# Substitutions in a minibinder against a tRNA-specific adenosine deaminase

The target was a tRNA-specific adenosine deaminase from Actinomycetes, an enzyme that converts adenosine to inosine in tRNA. The site lay around an exposed β-strand and its neighbouring loops and helices.

Target sequence: MASSTRMPQTLVVTEPTPTLYDAWMGEAIEQAQLALSTRDVPVGAVILDSGGGVLGVGPNRRVADVDPLAHAEIVAIRSAATTLGHYRLDGCTLVVTLEPCLMCAGAIMQSRIAHIVFGAWDAKAGACGSAWDVIHDNSSPHRLTAVGGVREQECAAMLTEFFRARRRSRTAE

Starting minibinder, 67 residues: MIEGEYEVEGERFHFRLDGDTIYAYVLRGDREELIYVIPYELAARRMPRRPTALDRALAAFVEELRR

In silico complex, binder last:
Amino acid sequence: MASSTRMPQTLVVTEPTPTLYDAWMGEAIEQAQLALSTRDVPVGAVILDSGGGVLGVGPNRRVADVDPLAHAEIVAIRSAATTLGHYRLDGCTLVVTLEPCLMCAGAIMQSRIAHIVFGAWDAKAGACGSAWDVIHDNSSPHRLTAVGGVREQECAAMLTEFFRARRRSRTAE
Amino acid sequence: MIEGEYEVEGERFHFRLDGDTIYAYVLRGDREELIYVIPYELAARRMPRRPTALDRALAAFVEELRR
């Protein structure tokens, strides 16, 4: 005898694993710091296989590569695809310091990535719940899992400091 | 910890508030799958232009929390 209004005490619940995501975010944060060396916005991403092995890494490289599409997520996806020798990233987790924008959310879905983990929310351009939610906007029962807010303050502070320093540099000129 | 279940557009959702964070699950038969983790403050401020079934269920949960 089951009821759709029954308390979910008997449900099998996949508990969040905050410690694992925190450690993985550390990897993405390292990539974000590398972006600073090329004066790119400090966003970093890593892609992990189902066992937690790093398949791809990517700092933001829009400035470094003169490529308007080279967001951290795109760089990391290409890195992982090269490592695997094929274009599908089934079962992989993408970890990124900033909520994916519309472009990157689409790339993540096209790559068949199963999970995203992100740090800071992006109120202006985020496509995973902030400005839009395109990752849950399909009728498929196999939704992409999104976990946001992992080490959020740390990830947000990197961006805030980058833009503040950039404004000071421009003013001094 | 506060919980709630909602059915919207034929989909069943389970939400849990733990600290400042909402955990959202979709129910598939006897299983549930985590699909979204979002800070309460963001969930409470969201104004999606084209709300999904998840958005509507989440809004209902947030409204229940305000009571």

Initially, binder residues 34 to 37 paired with the target strand from T145 to G148. Several binder side chains gathered around target W121, while the rest of the binder's sheet met the target's N-terminal stretch.

All structures and binding effects were computed with a model, not measured. Each round made one substitution in the template, the best design up to that point.

## Round 1: L42M

The predicted interface for L42M was far better than that of the starting template. In the binder's first helix, leucine had rested on target W121; methionine kept that contact and also reached S130, perhaps through its longer, more flexible chain.

The pose shifted too, so the gain may not have been purely local. Binder R45 formed a salt bridge with target E152, and binder L34 and I35 settled against target T145 and H136, respectively. Binder Y36 and P39 left target W121, and binder R46 lost its bridge to target D133. L42M became the template.

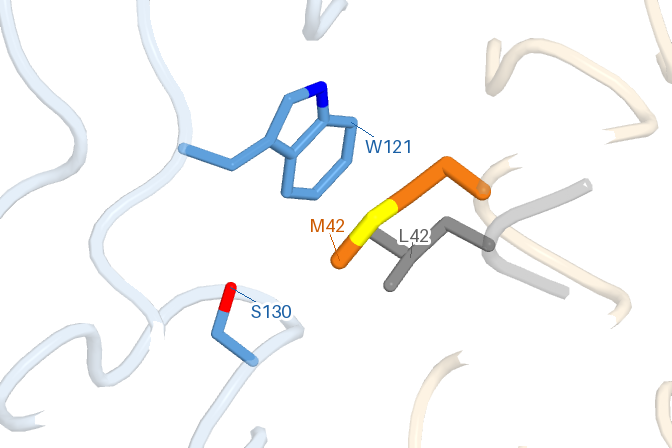
L42M beside target W121 and S130, with the old side chain gray, the new one orange and target residues blue. The close-ups each come from a single predicted structure, whose polar contacts are dashed; the discussion ignores those that don't recur across predictions.

## Round 2: P48Y

If I had to sum up the prediction for P48Y, it would be far worse. This loop proline had only grazed target G129, S130 and A131, yet with tyrosine the binder could not be placed reliably. The ring may have been too bulky, or the loop may have needed proline's rigidity.

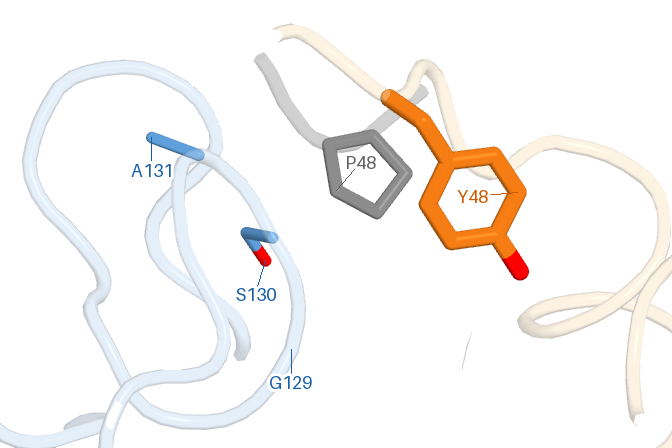
P48Y overlaid on the earlier pose, with target G129, S130 and A131.

## Round 3: Y36M

The Y36M substitution severely compromised predicted affinity. From the binder's pairing strand, tyrosine had lain against target H136 and A146 and hydrogen-bonded to the C128 backbone. Methionine, which offers neither a flat ring nor a hydroxyl, gave no dependable pose.

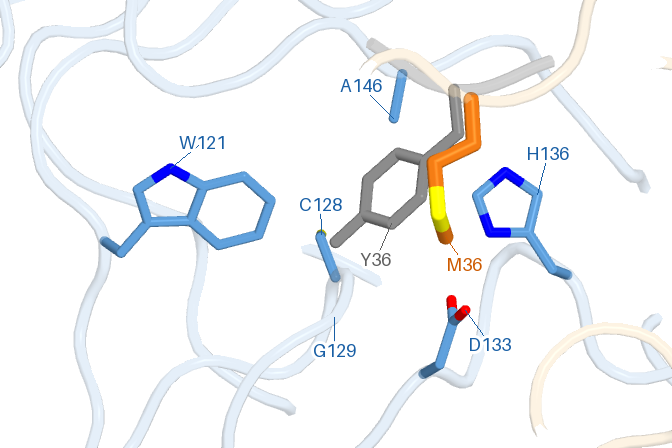
Y36M among target W121, C128, H136 and A146.

## Round 4: M42R

In the M42R variant, modelled recognition of the target was poorer than in the template. Arginine still touched target W121 but exchanged S130 for a salt bridge with E152. Binder R45 lost its own bridge to that glutamate, and binder T52 left target D137. The new ion pair apparently just replaced an existing one, at a cost in packing.

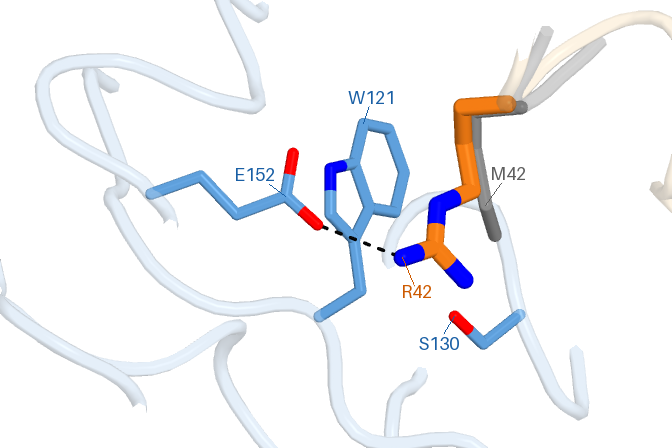
M42R with target W121, S130 and E152.

## Round 5: Y23H

The computed interface for Y23H was about equal to the template's. Tyrosine, on the binder's third strand, had merely brushed target E15, and histidine made no consistent contact, so there was probably little to lose. The template kept tyrosine.

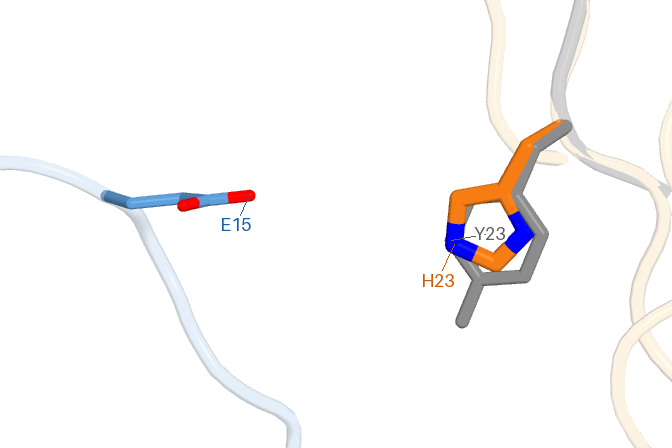
Y23H and target E15.

## Round 6: V37F

My short verdict on V37F, as modelled, was far worse. Valine had touched target V147 while its backbone hydrogen-bonded to A146 and G148. Phenylalanine left the binding mode unresolved, plausibly because a large ring did not fit where the two strands met.

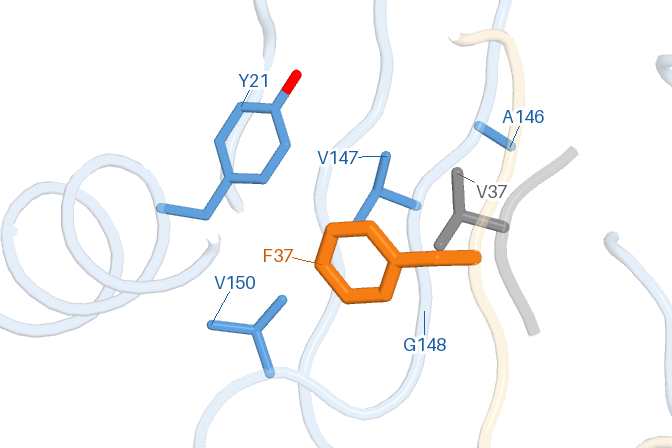
V37F beside target A146, V147 and G148.

## Round 7: P48A

The P48A substitution sharply reduced predicted affinity. In place of proline's light contact with target G129, S130 and A131, there was again no reliable pose. Since small and large replacements both fared badly, I inferred that proline's constraint on the binder loop mattered more than size.

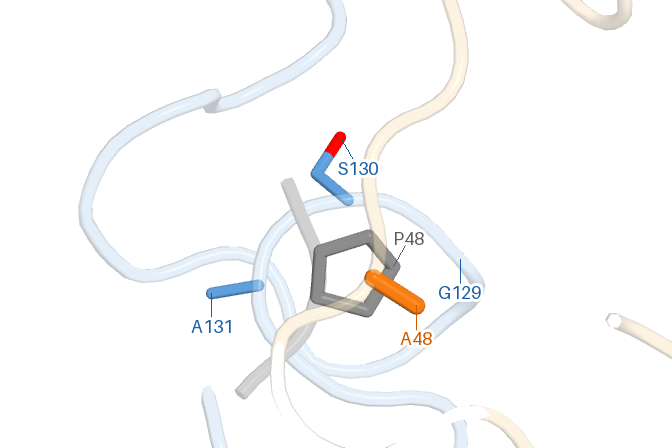
P48A near target G129, S130 and A131.

## Round 8: Y25W

With Y25W, predicted recognition was far poorer than in the template. This third-strand tyrosine had hydrogen-bonded to target E15, whereas tryptophan only skimmed V13. The pose moved and binder R16 lost its salt bridge to target E15, suggesting that the two polar links to this glutamate had helped seat the sheet.

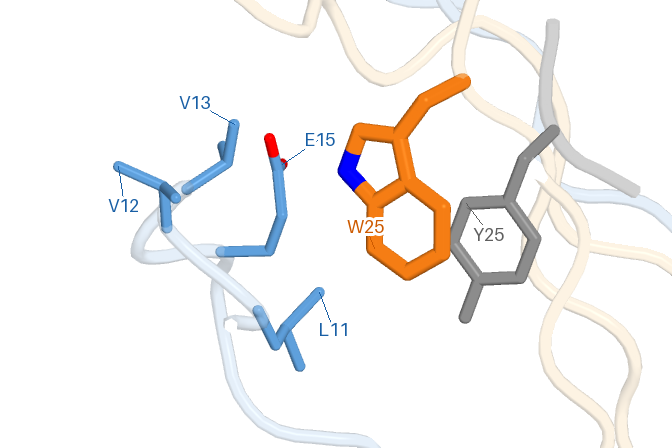
Y25W with target L11, V12, V13 and E15.

## Round 9: L54T

The modelled interface for L54T was worse than the template's. Both side chains touched target H136 from the binder's second helix, so the contacts did not explain the drop. The smaller, more polar threonine may have covered the histidine less well.

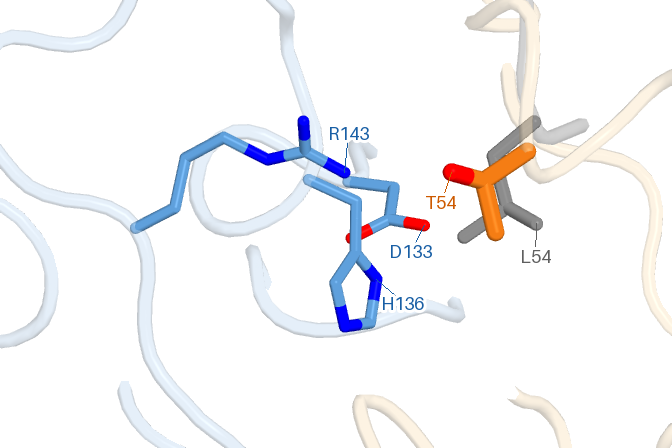
L54T with target D133, H136 and R143.

## Round 10: L34S

Put briefly, the prediction for L34S was far worse. Serine preserved the backbone hydrogen bond to target T145 but not leucine's packing against it, and neighbouring binder I35 lost its packing on target H136. The pairing strand seemed to need side-chain support as well as hydrogen bonds.

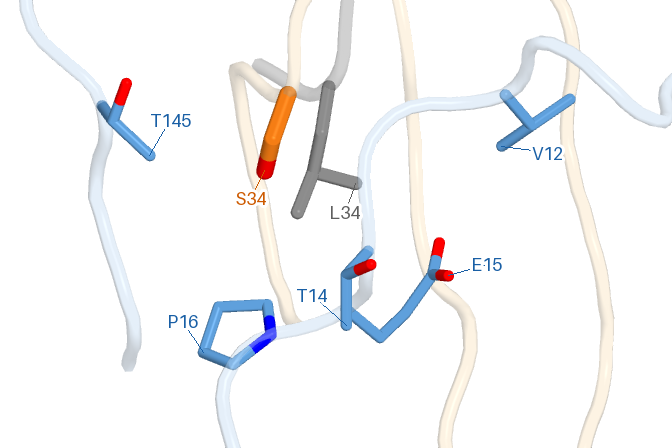
L34S near target T14, E15, P16 and T145.

## Round 11: L34E

The L34E substitution greatly weakened expected affinity. Where leucine had lain against target T145, glutamate yielded no trustworthy pose. It may have combined a loss of nonpolar packing with an unwelcome negative charge near target E15.

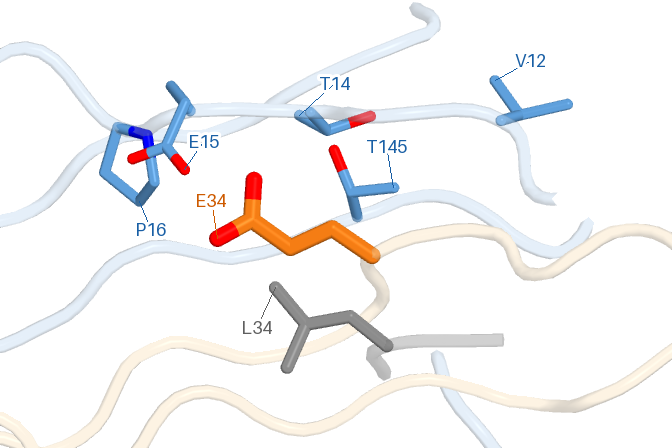
L34E near target T14, E15, P16 and T145.

## Round 12: R16Y

In the R16Y variant, computed recognition was poorer than in the template. On the binder's second strand, a salt bridge to target E15 gave way to packing against L11, and the pose shifted. The hydrophobic contact apparently did not repay the lost charge pair.

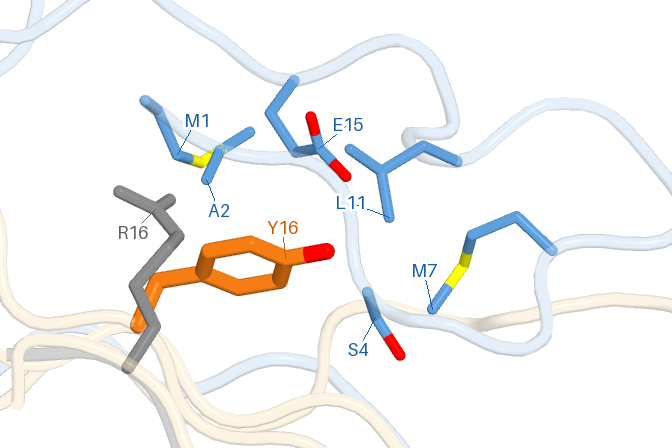
R16Y with target M7, L11 and E15.

## Round 13: T52S

The predicted interface for T52S was far worse than the template's. This loop threonine had nestled against target D133 and D137; with serine, the binder's placement became uncertain. Serine retains the hydroxyl, which pointed to threonine's methyl group as a support for packing or loop shape.

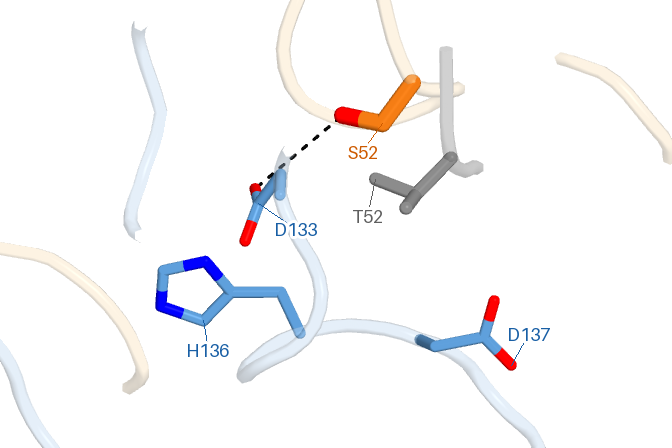
T52S beside target D133, H136 and D137.

## Round 14: L34G

In a word, the prediction for L34G was worse. Glycine gave up leucine's contacts with target T145 and formed a backbone hydrogen bond with L11 instead. Binder P39 regained target W121, but binder R16 and R45 lost their salt bridges. The new contacts may explain why glycine cost less than serine or glutamate.

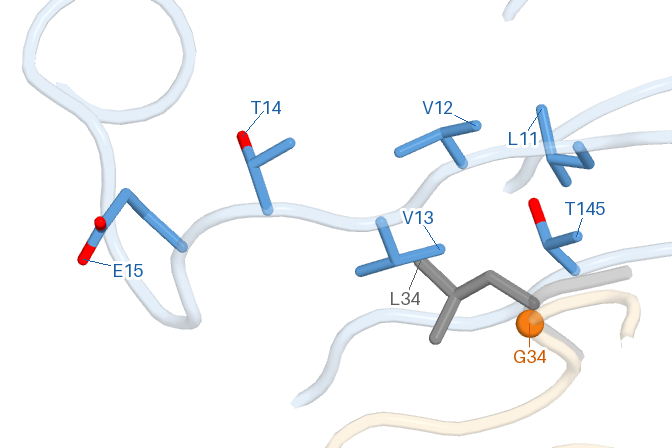
L34G with target L11, E15 and T145.

## Round 15: I35V

The I35V substitution boosted predicted affinity. Like isoleucine, valine lay against target H136 and made backbone hydrogen bonds to H136 and A146, so the contacts did not account for the gain. Being one carbon smaller but still β-branched, it may have eased the fit while preserving the strand. L42M/I35V became the template.

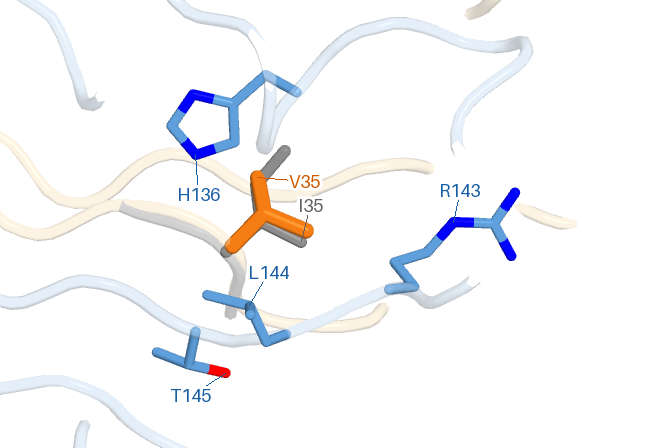
I35V among target H136, R143, L144 and T145.

## Round 16: R45Y

With R45Y, modelled recognition was poorer than in the new template. Arginine had bridged from the binder's first helix to target E152, while tyrosine found no lasting partner. Binder M42 also lost target S130, suggesting that the salt bridge had helped position the helix.

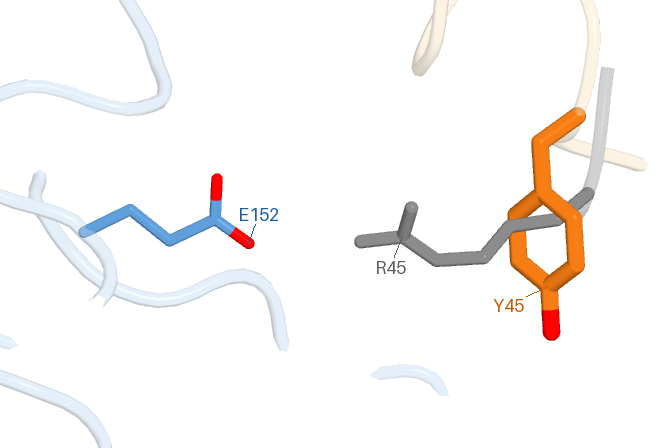
R45Y and target E152.

## Round 17: Y36F

The computed interface for Y36F roughly matched the template's. Phenylalanine lost the hydrogen bond to target C128, kept H136 and A146, and added W121. Set beside Y36M, this suggested that the ring mattered more than the hydroxyl, although the new packing may have offset the missing bond. The substitution was not carried forward.

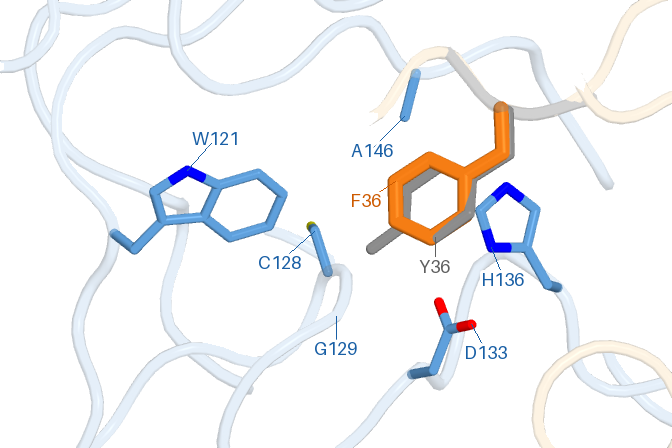
Y36F among target W121, C128, H136 and A146.

## Round 18: L34Q

I would sum up the prediction for L34Q as far worse. Glutamine held the backbone hydrogen bond to target T145 but lost the packing there, and the pose shifted. As with serine, a polar side chain seemed a poor replacement for leucine's nonpolar surface.

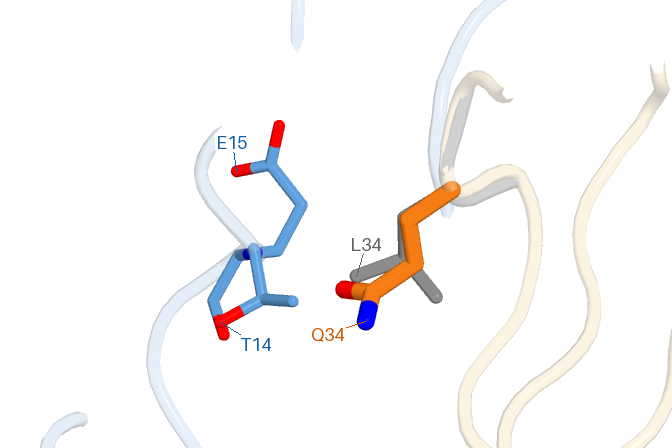
L34Q with the old binder overlaid on the new pose, near target T14 and E15.

## Round 19: D55R

The D55R substitution compromised predicted affinity. Aspartate in the binder's second helix had sat against the like-charged target D133. Arginine touched D133 without forming a salt bridge and hydrogen-bonded to the target G129 backbone.

Binder R46 lost its own bond to target G129 and moved against A123 and S130, while binder P39 regained target W121. Binder M42 lost target S130, and binder R45 lost target E152. This rearrangement probably outweighed any relief of charge repulsion.

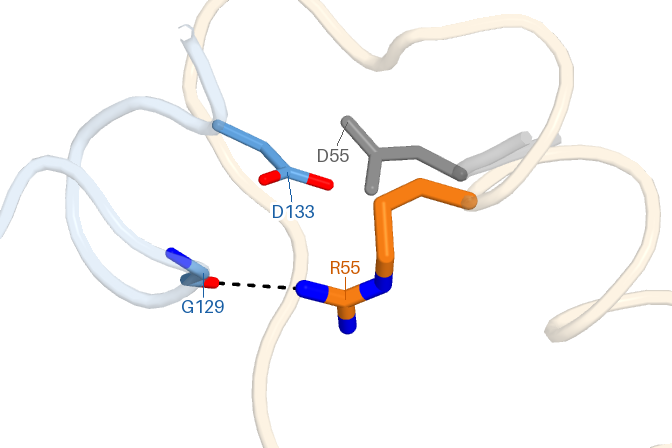
D55R beside target G129 and D133.

## The L42M/I35V design

The best design overall carried L42M/I35V. Its interface was confidently modelled and predicted to be far better than the starting one.

Final sequence: MIEGEYEVEGERFHFRLDGDTIYAYVLRGDREELVYVIPYEMAARRMPRRPTALDRALAAFVEELRR

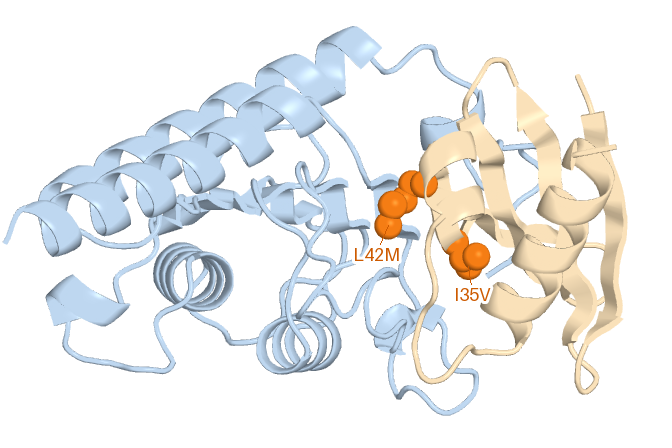
The whole final complex, with the target pale blue, the binder pale orange and the L42M/I35V side chains as orange spheres.

## What the predictions favored

The predictions favored a binder strand paired with target T145 to G148, carrying leucine at 34, valine over isoleucine at 35, tyrosine or phenylalanine at 36, and a compact valine at 37. Beside it, they preferred methionine at binder position 42, spanning target W121 and S130.

Around that core, they favored keeping binder R45 opposite target E152, and binder R16 and Y25 opposite target E15. Binder P48 and T52 in the loop were sensitive even to small changes, and leucine was preferred to threonine at 54, against target H136. Peripheral binder position 23 tolerated histidine.

The binder changes to avoid were polar residues or glycine at 34, loss of the ring at 36, extra bulk at 25 or 37, and arginine at 42 or 55, where it took over a partner that another binder arginine already held.